Picture an arginine on a helix, its long arm ending in a positive charge. It is the most distinctive residue of a site on hypoxanthine phosphoribosyltransferase, here from a bacterium of the FCB group. Our binder was an antibody Fv, with each chain numbered sequentially. Every structure and binding outcome you'll hear about was predicted by modelling the complex, and none was measured.

Here is the target: MRTLISEVDILARVRELAFQIAADDSTPPVVLGILNGAVPFMMELLRQFPEDYAQSADWDFVDASSYAGEVSTGIVKIDRGPVMDCSGRPVLVVDGIVDTGRTIDAVLRHLHTLSPSTVRVATLLDKPSRRVVSVPVDYCGFEIDDHFVVGFGMDVDQRYRSLRFIGVVDDDTEV

And here is the starting binder: VH: QVQLVQSGAEVKKPGASVKVSCKASGYTFTIYPMHWVRQAPGQGLEYMGWIGGGNGNTNYAQKFQGRVTMTRDTSISTVYMEVRRLRSDDTAVYYCATLSPLLDVWGQGTLVTVSS VL: DIVMTQSPSSLSASVGDRVTITCRASQNISYALHWYQHEPGKAPKLLIYAADLLAGGVTSRFSGSGSGTDFTLTISTLQPEDFATYYCLQNYEGKYTFGGGTKVDIK

Here is the predicted structure of the unmutated complex.
Amino acid sequence: MRTLISEVDILARVRELAFQIAADDSTPPVVLGILNGAVPFMMELLRQFPEDYAQSADWDFVDASSYAGEVSTGIVKIDRGPVMDCSGRPVLVVDGIVDTGRTIDAVLRHLHTLSPSTVRVATLLDKPSRRVVSVPVDYCGFEIDDHFVVGFGMDVDQRYRSLRFIGVVDDDTEV
Amino acid sequence: QVQLVQSGAEVKKPGASVKVSCKASGYTFTIYPMHWVRQAPGQGLEYMGWIGGGNGNTNYAQKFQGRVTMTRDTSISTVYMEVRRLRSDDTAVYYCATLSPLLDVWGQGTLVTVSS
Amino acid sequence: DIVMTQSPSSLSASVGDRVTITCRASQNISYALHWYQHEPGKAPKLLIYAADLLAGGVTSRFSGSGSGTDFTLTISTLQPEDFATYYCLQNYEGKYTFGGGTKVDIK
Repeated sequence: MRTLISEVDILARVRELAFQIAADDSTPPVVLGILNGAVPFMMELLRQFPEDYAQSADWDFVDASSYAGEVSTGIVKIDRGPVMDCSGRPVLVVDGIVDTGRTIDAVLRHLHTLSPSTVRVATLLDKPSRRVVSVPVDYCGFEIDDHFVVGFGMDVDQRYRSLRFIGVVDDDTEV
Repeated sequence: QVQLVQSGAEVKKPGASVKVSCKASGYTFTIYPMHWVRQAPGQGLEYMGWIGGGNGNTNYAQKFQGRVTMTRDTSISTVYMEVRRLRSDDTAVYYCATLSPLLDVWGQGTLVTVSS
Repeated sequence: DIVMTQSPSSLSASVGDRVTITCRASQNISYALHWYQHEPGKAPKLLIYAADLLAGGVTSRFSGSGSGTDFTLTISTLQPEDFATYYCLQNYEGKYTFGGGTKVDIK
């Protein structure tokens, strides 16, 4: 495993994104994190909002899963939607990484049924080379090549989520 | 089970107001907006507006802006929809509904008859 | 407000027929279109949401397609219980509009 993005660079970039989000829309949103990978990024983002903006932002989580079994078509199911009232409010969806776009697409289709005023997407990592479904990415921490990454919420077999940096795991090409 | 129970039928004269209630049960009222839809005799479904169950934000269809007011009471999980300055063409069955793929529930409907 | 033009306004069909119904939006609404079935005397029932996603408990005879401005509901093999009125509903950016409806009658 090698370091792709250091802790210092992650924290600096997340602070930039937090201030950009607040500057773009002075109305604090409902911030929705996609479990589990988004959690470290989302918590840092909330910590870095300008102080008065942070006090008025609400936050909650969305639990989504791929349905694989005998019907393996890449369908994403929302297992738990938000419990926060999104009606007429700006919503900021937060994910750790966007690759195929399937999870973001499913979450957005669900959220539109809750009558938000706007919906924006923030992600720590974006892998546009893996895109299968076109989705908006309004705020992007880092665009990366097609690497298998871990750390800062991202895992392999439930391992490495707590790394403070983003690491690359190459299958058989790494020593 | 999820239910939406509406108040009973009403007969009104032109120029009056009507207030229809919709009581929700079996789900967390504050998560979903409540929608109002009507159907006049021999006509299709007509969208009226929504109210957020938790935050009380509203959005009214343009046709009803200025004539419709929606309110809610979260302590009893109830939404109220009032139409003012009634006309004979407001005669319809009025429905409350959740309009969500995770929660597709409609009230039984409330007939409002406006006759001079 | 966004205008939804639904066609046809009515049609006659036999059990076993393939039926298609269309809705056109006055502007791009992405995937924000849903299909409802309404039998007289019953509450409307969601069939398809977000253009092409099948609602829970709905038979796979129903399918939806389209995005942007043009949308289609298809009933692959019409059954006796499918004779009803069908409505599209758009909800782009928290604003809602029904189409005019399509009555499907037995031939």

That arginine was the target's R109. The site took in its helix, from L108 to L114, the loop that follows, from S115 to S117, and another loop from V83 to R89. We'll compare each step with the reference, meaning the best design up to that point.

## Step 1: Along the helix

We began with heavy-chain P101F + light-chain Y31W + light-chain D52K. The proline had rested against the target's T113, the tyrosine lay against R109, and the aspartate formed a salt bridge with that same arginine.

The predicted outcome for binding was a steep decline, and the complex could not be modelled with confidence. A lysine facing an arginine would trade attraction for repulsion, but either enlarged ring could also have contributed.

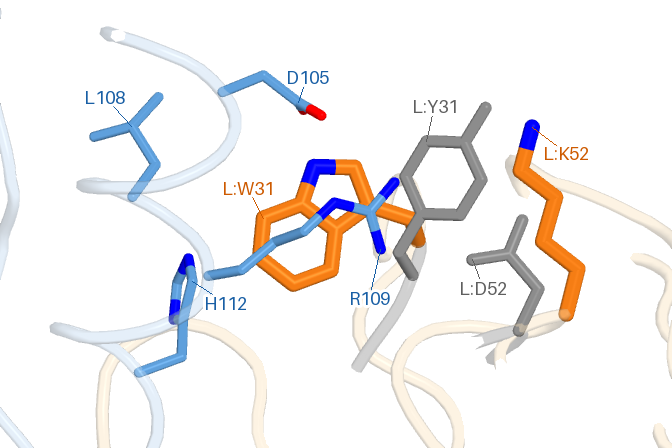
Light-chain Y31W + D52K near the target's R109 and H112, with old side chains in gray, new ones in orange and target residues in blue. Each close-up shows one of several predicted models, with close polar atoms joined by dashes; the text follows the consensus of the predictions, so the two can differ.

## Step 2: Tyrosine at heavy-chain 55

Next came heavy-chain N55Y, in CDR-H2. The asparagine had nestled against the target's D85, hydrogen bonding to it and to the backbone of S87.

The flag here was a possible large loss of predicted affinity. No reliable pose emerged. A long aromatic side chain probably could not reproduce the close polar contacts of a compact amide.

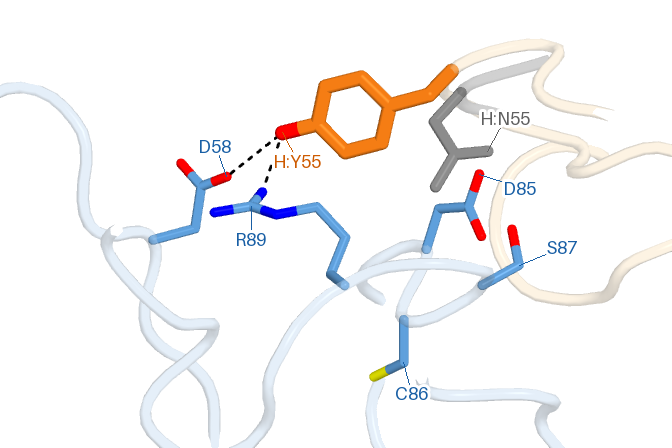
Heavy-chain N55Y beside the target's D85, C86 and S87.

## Step 3: Threonine at heavy-chain 50

Heavy-chain W50T replaced a tryptophan that lay across the target's S87, G88 and S115.

Introduced into this binder, it was a major setback for predicted binding, and the binder's placement became uncertain. Those small target residues leave room for a broad ring to lie close to the backbone, and threonine was presumably too small to cover that surface.

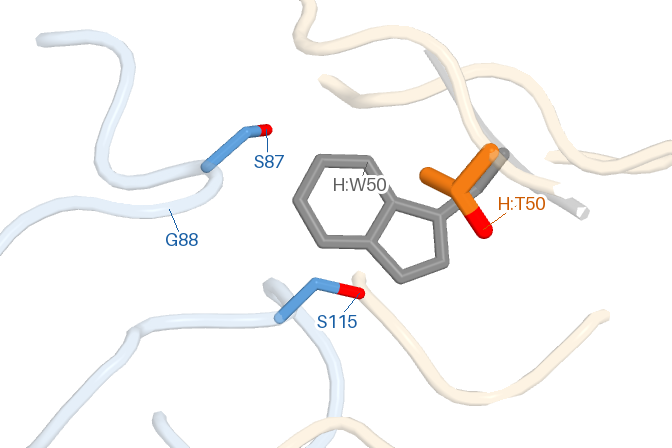
Heavy-chain W50T, laid onto the reference pose, with the target's S87, G88 and S115.

## Step 4: Serine at heavy-chain 55

Heavy-chain N55S put a smaller polar side chain in place of the asparagine that bonded to the target's D85 and S87.

With it in place, the binder was predicted to underperform the reference badly, with no dependable pose. So bulk alone could not explain the tyrosine result. The position seemed to need the amide's particular reach and bonding geometry.

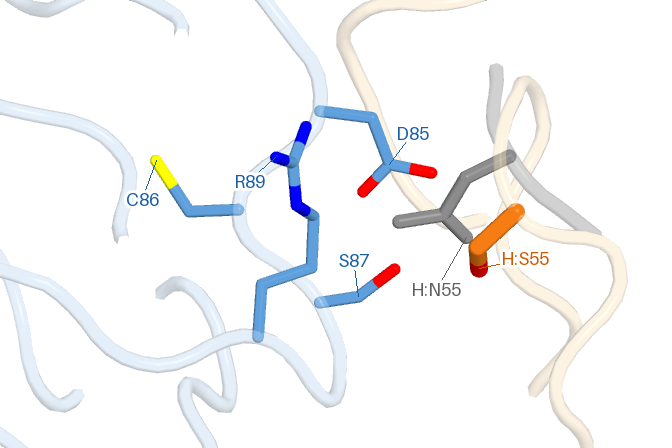
Heavy-chain N55S near the target's D85, C86 and S87.

## Step 5: Leucine at light-chain 32

Light-chain A32L lengthened a CDR-L1 alanine that had made no consistent contact with the target.

In terms of predicted binding, this was an improvement, and it became the reference. The leucine reached the target's H112, plausibly filling space beside the histidine ring that a methyl group had left empty. The gain came even though heavy-chain P101 lost its packing with T113, and heavy-chain L102 with H110.

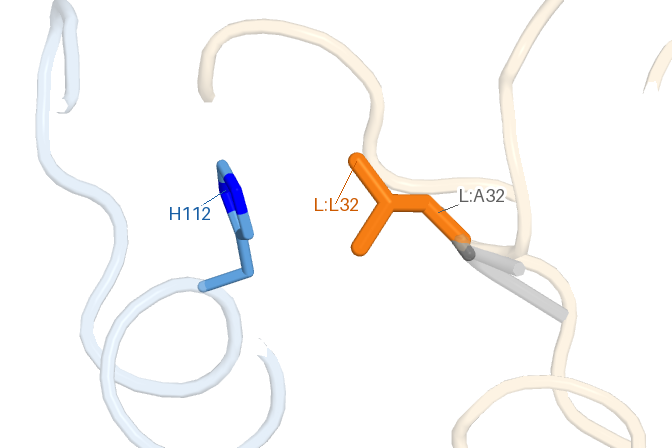
Light-chain A32L next to the target's H112.

## Step 6: Facing R109 and H112

Now take light-chain D52L + L53Q + N91W. The aspartate had paired with the target's R109, the leucine had leaned on that arginine, and the asparagine had hydrogen bonded to the backbone of H112.

For this variant, computed affinity fell far below the reference, and no convincing pose was found. It gave up a negative charge, a hydrophobic contact and a small amide together, so we can't say which mattered most.

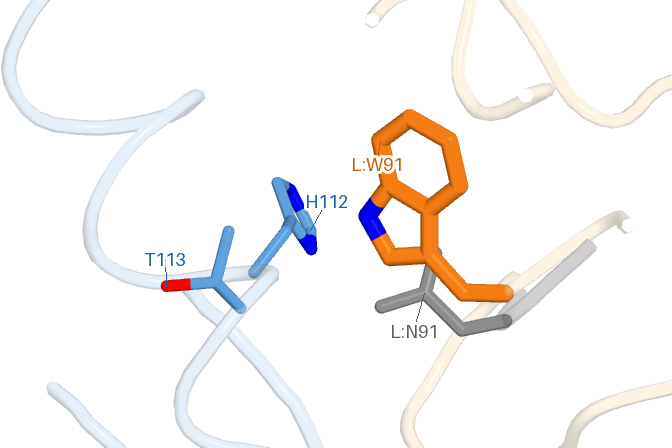
Light-chain N91W with the target's H112 and T113.

## Step 7: Proline at light-chain 50

Light-chain A50P changed a CDR-L2 alanine that sat against the target's R109 and hydrogen bonded to it through the backbone.

The predicted outcome for binding was an improvement, so the proline joined light-chain L32 in the reference. It still packed against R109, although the hydrogen bond was absent from this model, and heavy-chain P101 regained its contact with T113. Proline restricts the backbone, and it may have steadied the loop in a shape that suited the arginine.

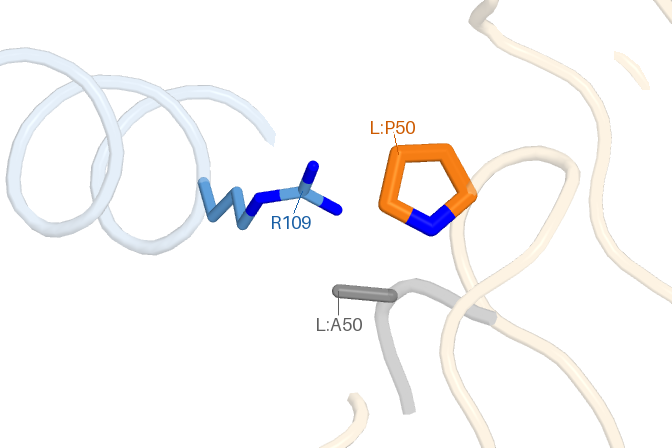
Light-chain A50P against the target's R109.

## Step 8: Across CDR-H1 and CDR-H2

Then came heavy-chain I31M + W50L + G54R. The isoleucine had touched the target's V83, the tryptophan had covered S87, G88 and S115, and the glycine's backbone had bonded to D85.

This raised a flag for a possible large drop in predicted affinity. The model offered no trustworthy arrangement of the complex. Losing the tryptophan was a likely contributor, given step 3, though an arginine might also have disturbed the glycine-rich turn.

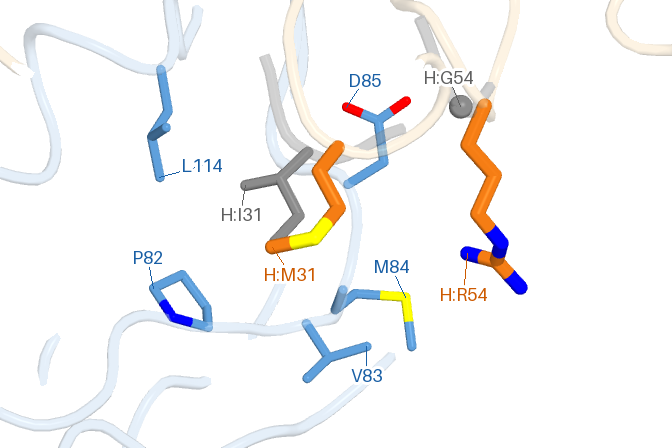
Heavy-chain I31M + G54R near the target's V83, M84 and D85.

## Step 9: Asparagine at heavy-chain 50

Heavy-chain W50N offered an amide in place of the ring spanning the target's S87, G88 and S115.

In this binder, it was a severe setback for modelled binding, again without a reliable pose. You might expect an amide to suit serines, but as with threonine, hydrogen-bonding potential apparently could not make up for a wide, flat surface.

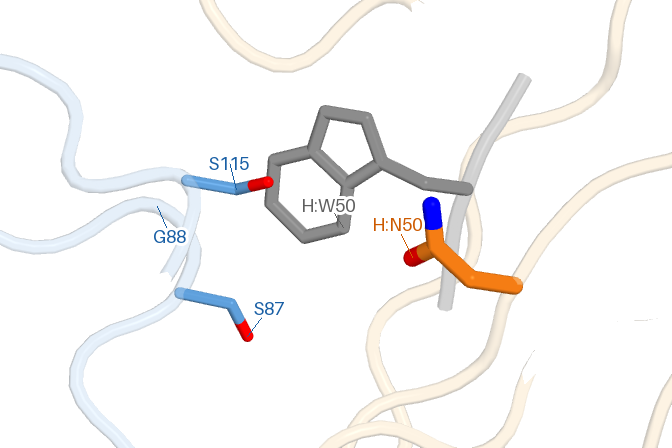
Heavy-chain W50N with the target's S87, G88 and S115.

## Step 10: Across CDR-H1 and CDR-H3

Consider heavy-chain I31F + L99P + L103N. The isoleucine had rested on the target's V83, while neither CDR-H3 leucine had any lasting contact with the target.

With these in place, the binder was predicted to outperform the reference, and all three were carried forward. The phenylalanine stayed on V83, the proline just grazed T113, and the asparagine made no regular contact. Those contacts don't explain the gain. A change in the shape of CDR-H3 was possible, but no substitution can take the credit alone.

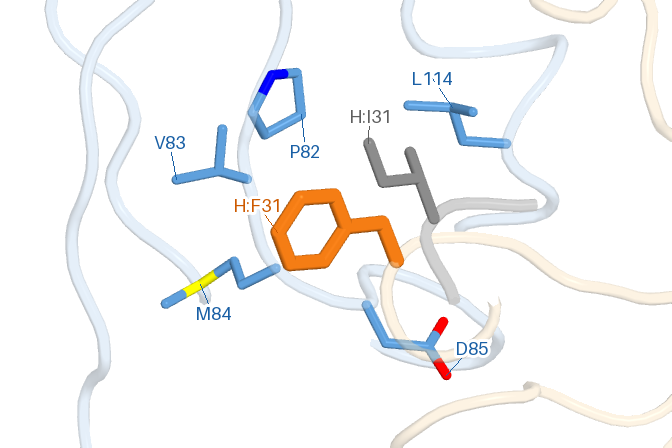
Heavy-chain I31F near the target's V83, M84 and L114.

## Step 11: Around the site

Next was heavy-chain T30R + light-chain L53F + light-chain Y96I. The threonine had only brushed the target's D85, the leucine had packed against R109, and the tyrosine had hydrogen bonded to S115.

For predicted binding, this fell short of the reference. The arginine still only brushed D85, the phenylalanine hardly met R109, and the isoleucine, lacking a hydroxyl, lost touch with S115. A backbone hydrogen bond between light-chain G94 and the target's P116 went too. Heavy-chain F31 picked up M84, but the light-chain losses probably outweighed that.

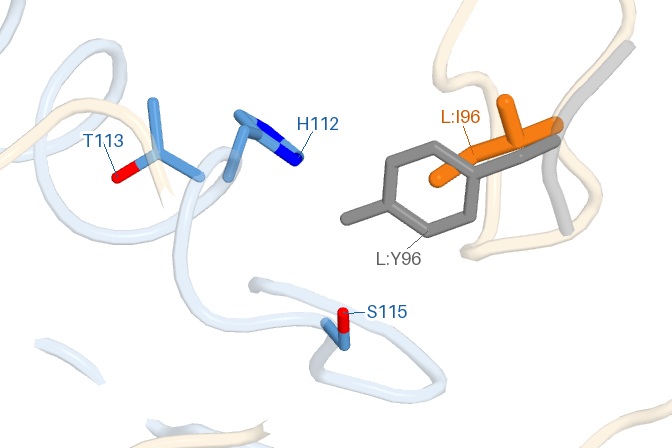
Light-chain Y96I with the target's H112, T113 and S115.

## Step 12: Aspartate at heavy-chain 52

Heavy-chain G52D added a side chain where glycine had made only glancing contact with the target's D85 and S87.

This variant's computed affinity dropped sharply relative to the reference, and the pose could not be pinned down. The aspartate probably crowded a close approach while bringing negative charge toward D85. A residue that makes little contact may matter for the room it leaves.

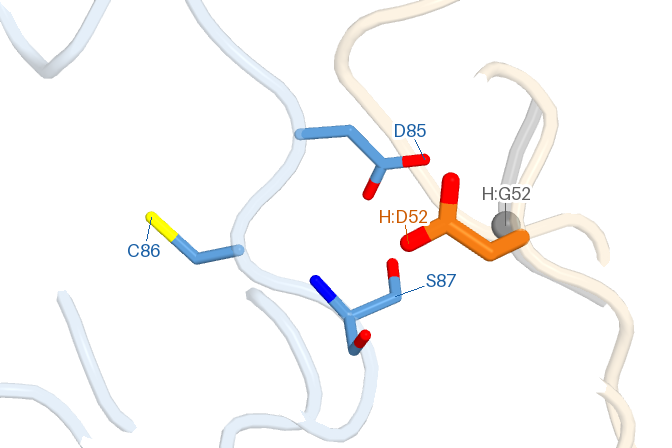
Heavy-chain G52D, laid onto the reference pose, beside the target's D85, C86 and S87.

## Step 13: Rings on the helix

Now for heavy-chain P101V + light-chain Y31M + light-chain P50I. In the reference, P101 lay against the target's H110 and T113, and Y31 against R109 and H112. P50 packed on R109 and, in this model, also made the backbone hydrogen bond to it.

The predicted outcome for binding was a decline. The valine merely skimmed H110, T113 and L114, the methionine found no stable contact, and the isoleucine kept the packing on R109 without the hydrogen bond. Together, the three rings seemed to fit the helix more snugly than their open-chain replacements.

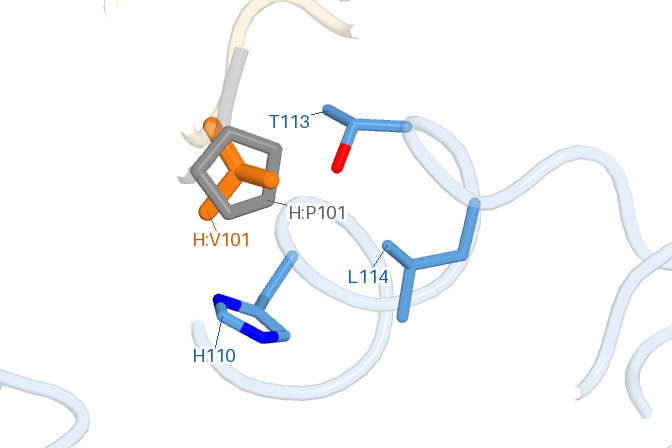
Heavy-chain P101V near the target's H110, T113 and L114.

## Step 14: Leucine at heavy-chain 31

Heavy-chain F31L swapped out the phenylalanine resting on the target's V83.

The flag this time was for little or no change in predicted affinity, and the reference kept phenylalanine. The leucine touched both V83 and M84, so an added contact brought no clear benefit. This hydrophobic patch appeared content with either an aromatic or an aliphatic partner.

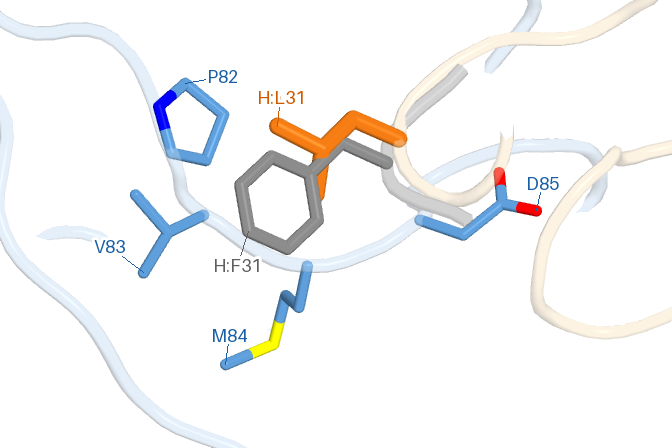
Heavy-chain F31L against the target's V83 and M84.

## Step 15: Aspartate at heavy-chain 55

Heavy-chain N55D kept the shape of the asparagine, which packed against the target's D85 and hydrogen bonded to it and to the backbones of D85 and S87.

Introduced here, it was a setback for predicted binding, though milder than tyrosine or serine had been in the starting design. Only the bond from its own backbone to D85 survived. The matching shape may have preserved the pose, but a carboxylate cannot donate hydrogen bonds as the amide does, and it probably repelled D85.

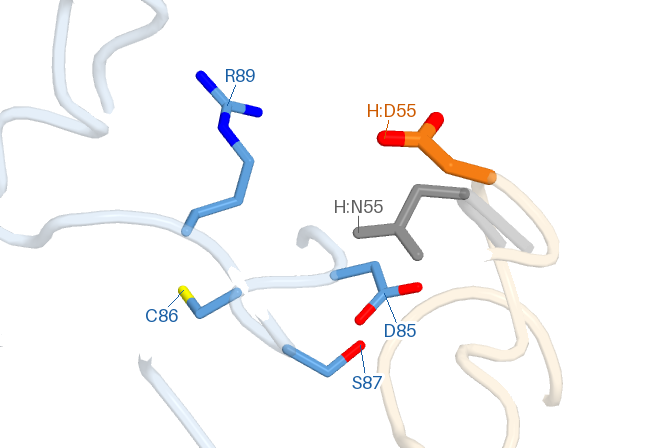
Heavy-chain N55D beside the target's D85, C86 and S87.

## Step 16: Light-chain framework and CDR-L3

Take light-chain Y49N + E93N + G94R. The framework tyrosine had pressed against the target's T113, the glutamate had lightly touched P116 and S117, and the glycine had shared a backbone hydrogen bond with P116.

With these in place, the binder was predicted to trail the reference by a wide margin, and no credible pose emerged. Removing the ring from T113 or crowding the glycine's position could each have been responsible, and this step could not separate them.

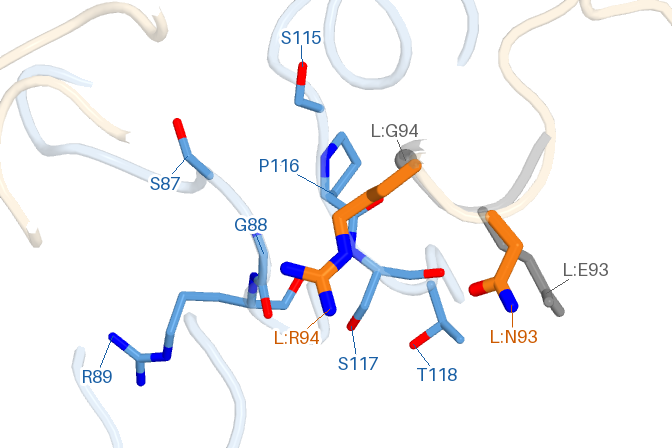
Light-chain E93N + G94R, laid onto the reference pose, near the target's S115, P116 and S117.

## What this target wants

The best design was the one from step 10, carrying light-chain A32L + A50P and heavy-chain I31F + L99P + L103N. It was predicted to bind far better than the start, with a confidently modelled interface.

Here is its sequence: VH: QVQLVQSGAEVKKPGASVKVSCKASGYTFTFYPMHWVRQAPGQGLEYMGWIGGGNGNTNYAQKFQGRVTMTRDTSISTVYMEVRRLRSDDTAVYYCATPSPLNDVWGQGTLVTVSS VL: DIVMTQSPSSLSASVGDRVTITCRASQNISYLLHWYQHEPGKAPKLLIYPADLLAGGVTSRFSGSGSGTDFTLTISTLQPEDFATYYCLQNYEGKYTFGGGTKVDIK

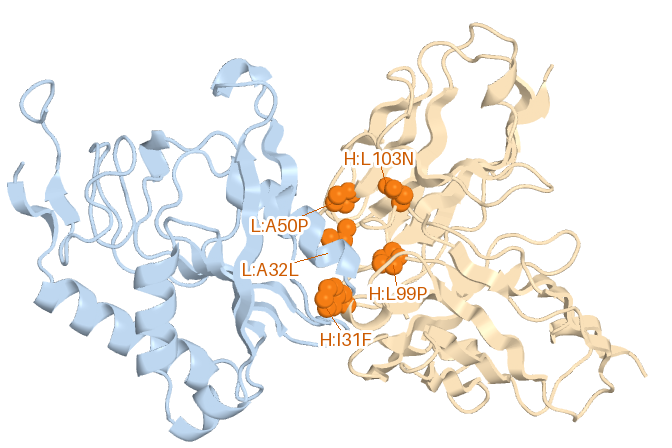
The final complex, with the target in pale blue, the binder in pale orange and side chains that differ from the start as orange spheres.

So what did the predictions favor? At the target's D85 and S87, they favored a neutral amide at heavy-chain 55, with room left by the glycine at 52. Across S87, G88 and S115, they favored the broad tryptophan at heavy-chain 50. At V83, either phenylalanine or leucine served at heavy-chain 31.

On the helix, they favored leucine at light-chain 32 against H112 and proline at light-chain 50 against R109. The best design also kept light-chain Y31, D52 and L53 around that arginine, heavy-chain P101 and light-chain Y49 on T113, and hydrogen bonds from light-chain N91, G94 and Y96 to H112, P116 and S115, respectively. Those positions were only changed in combination, so their individual importance is less certain.

The predictions argued against putting negative charge beside D85, shrinking the tryptophan or replacing the amide and, more tentatively, against removing the acidic partner of R109. They favored keeping those contacts while fitting the binder more closely to the helix.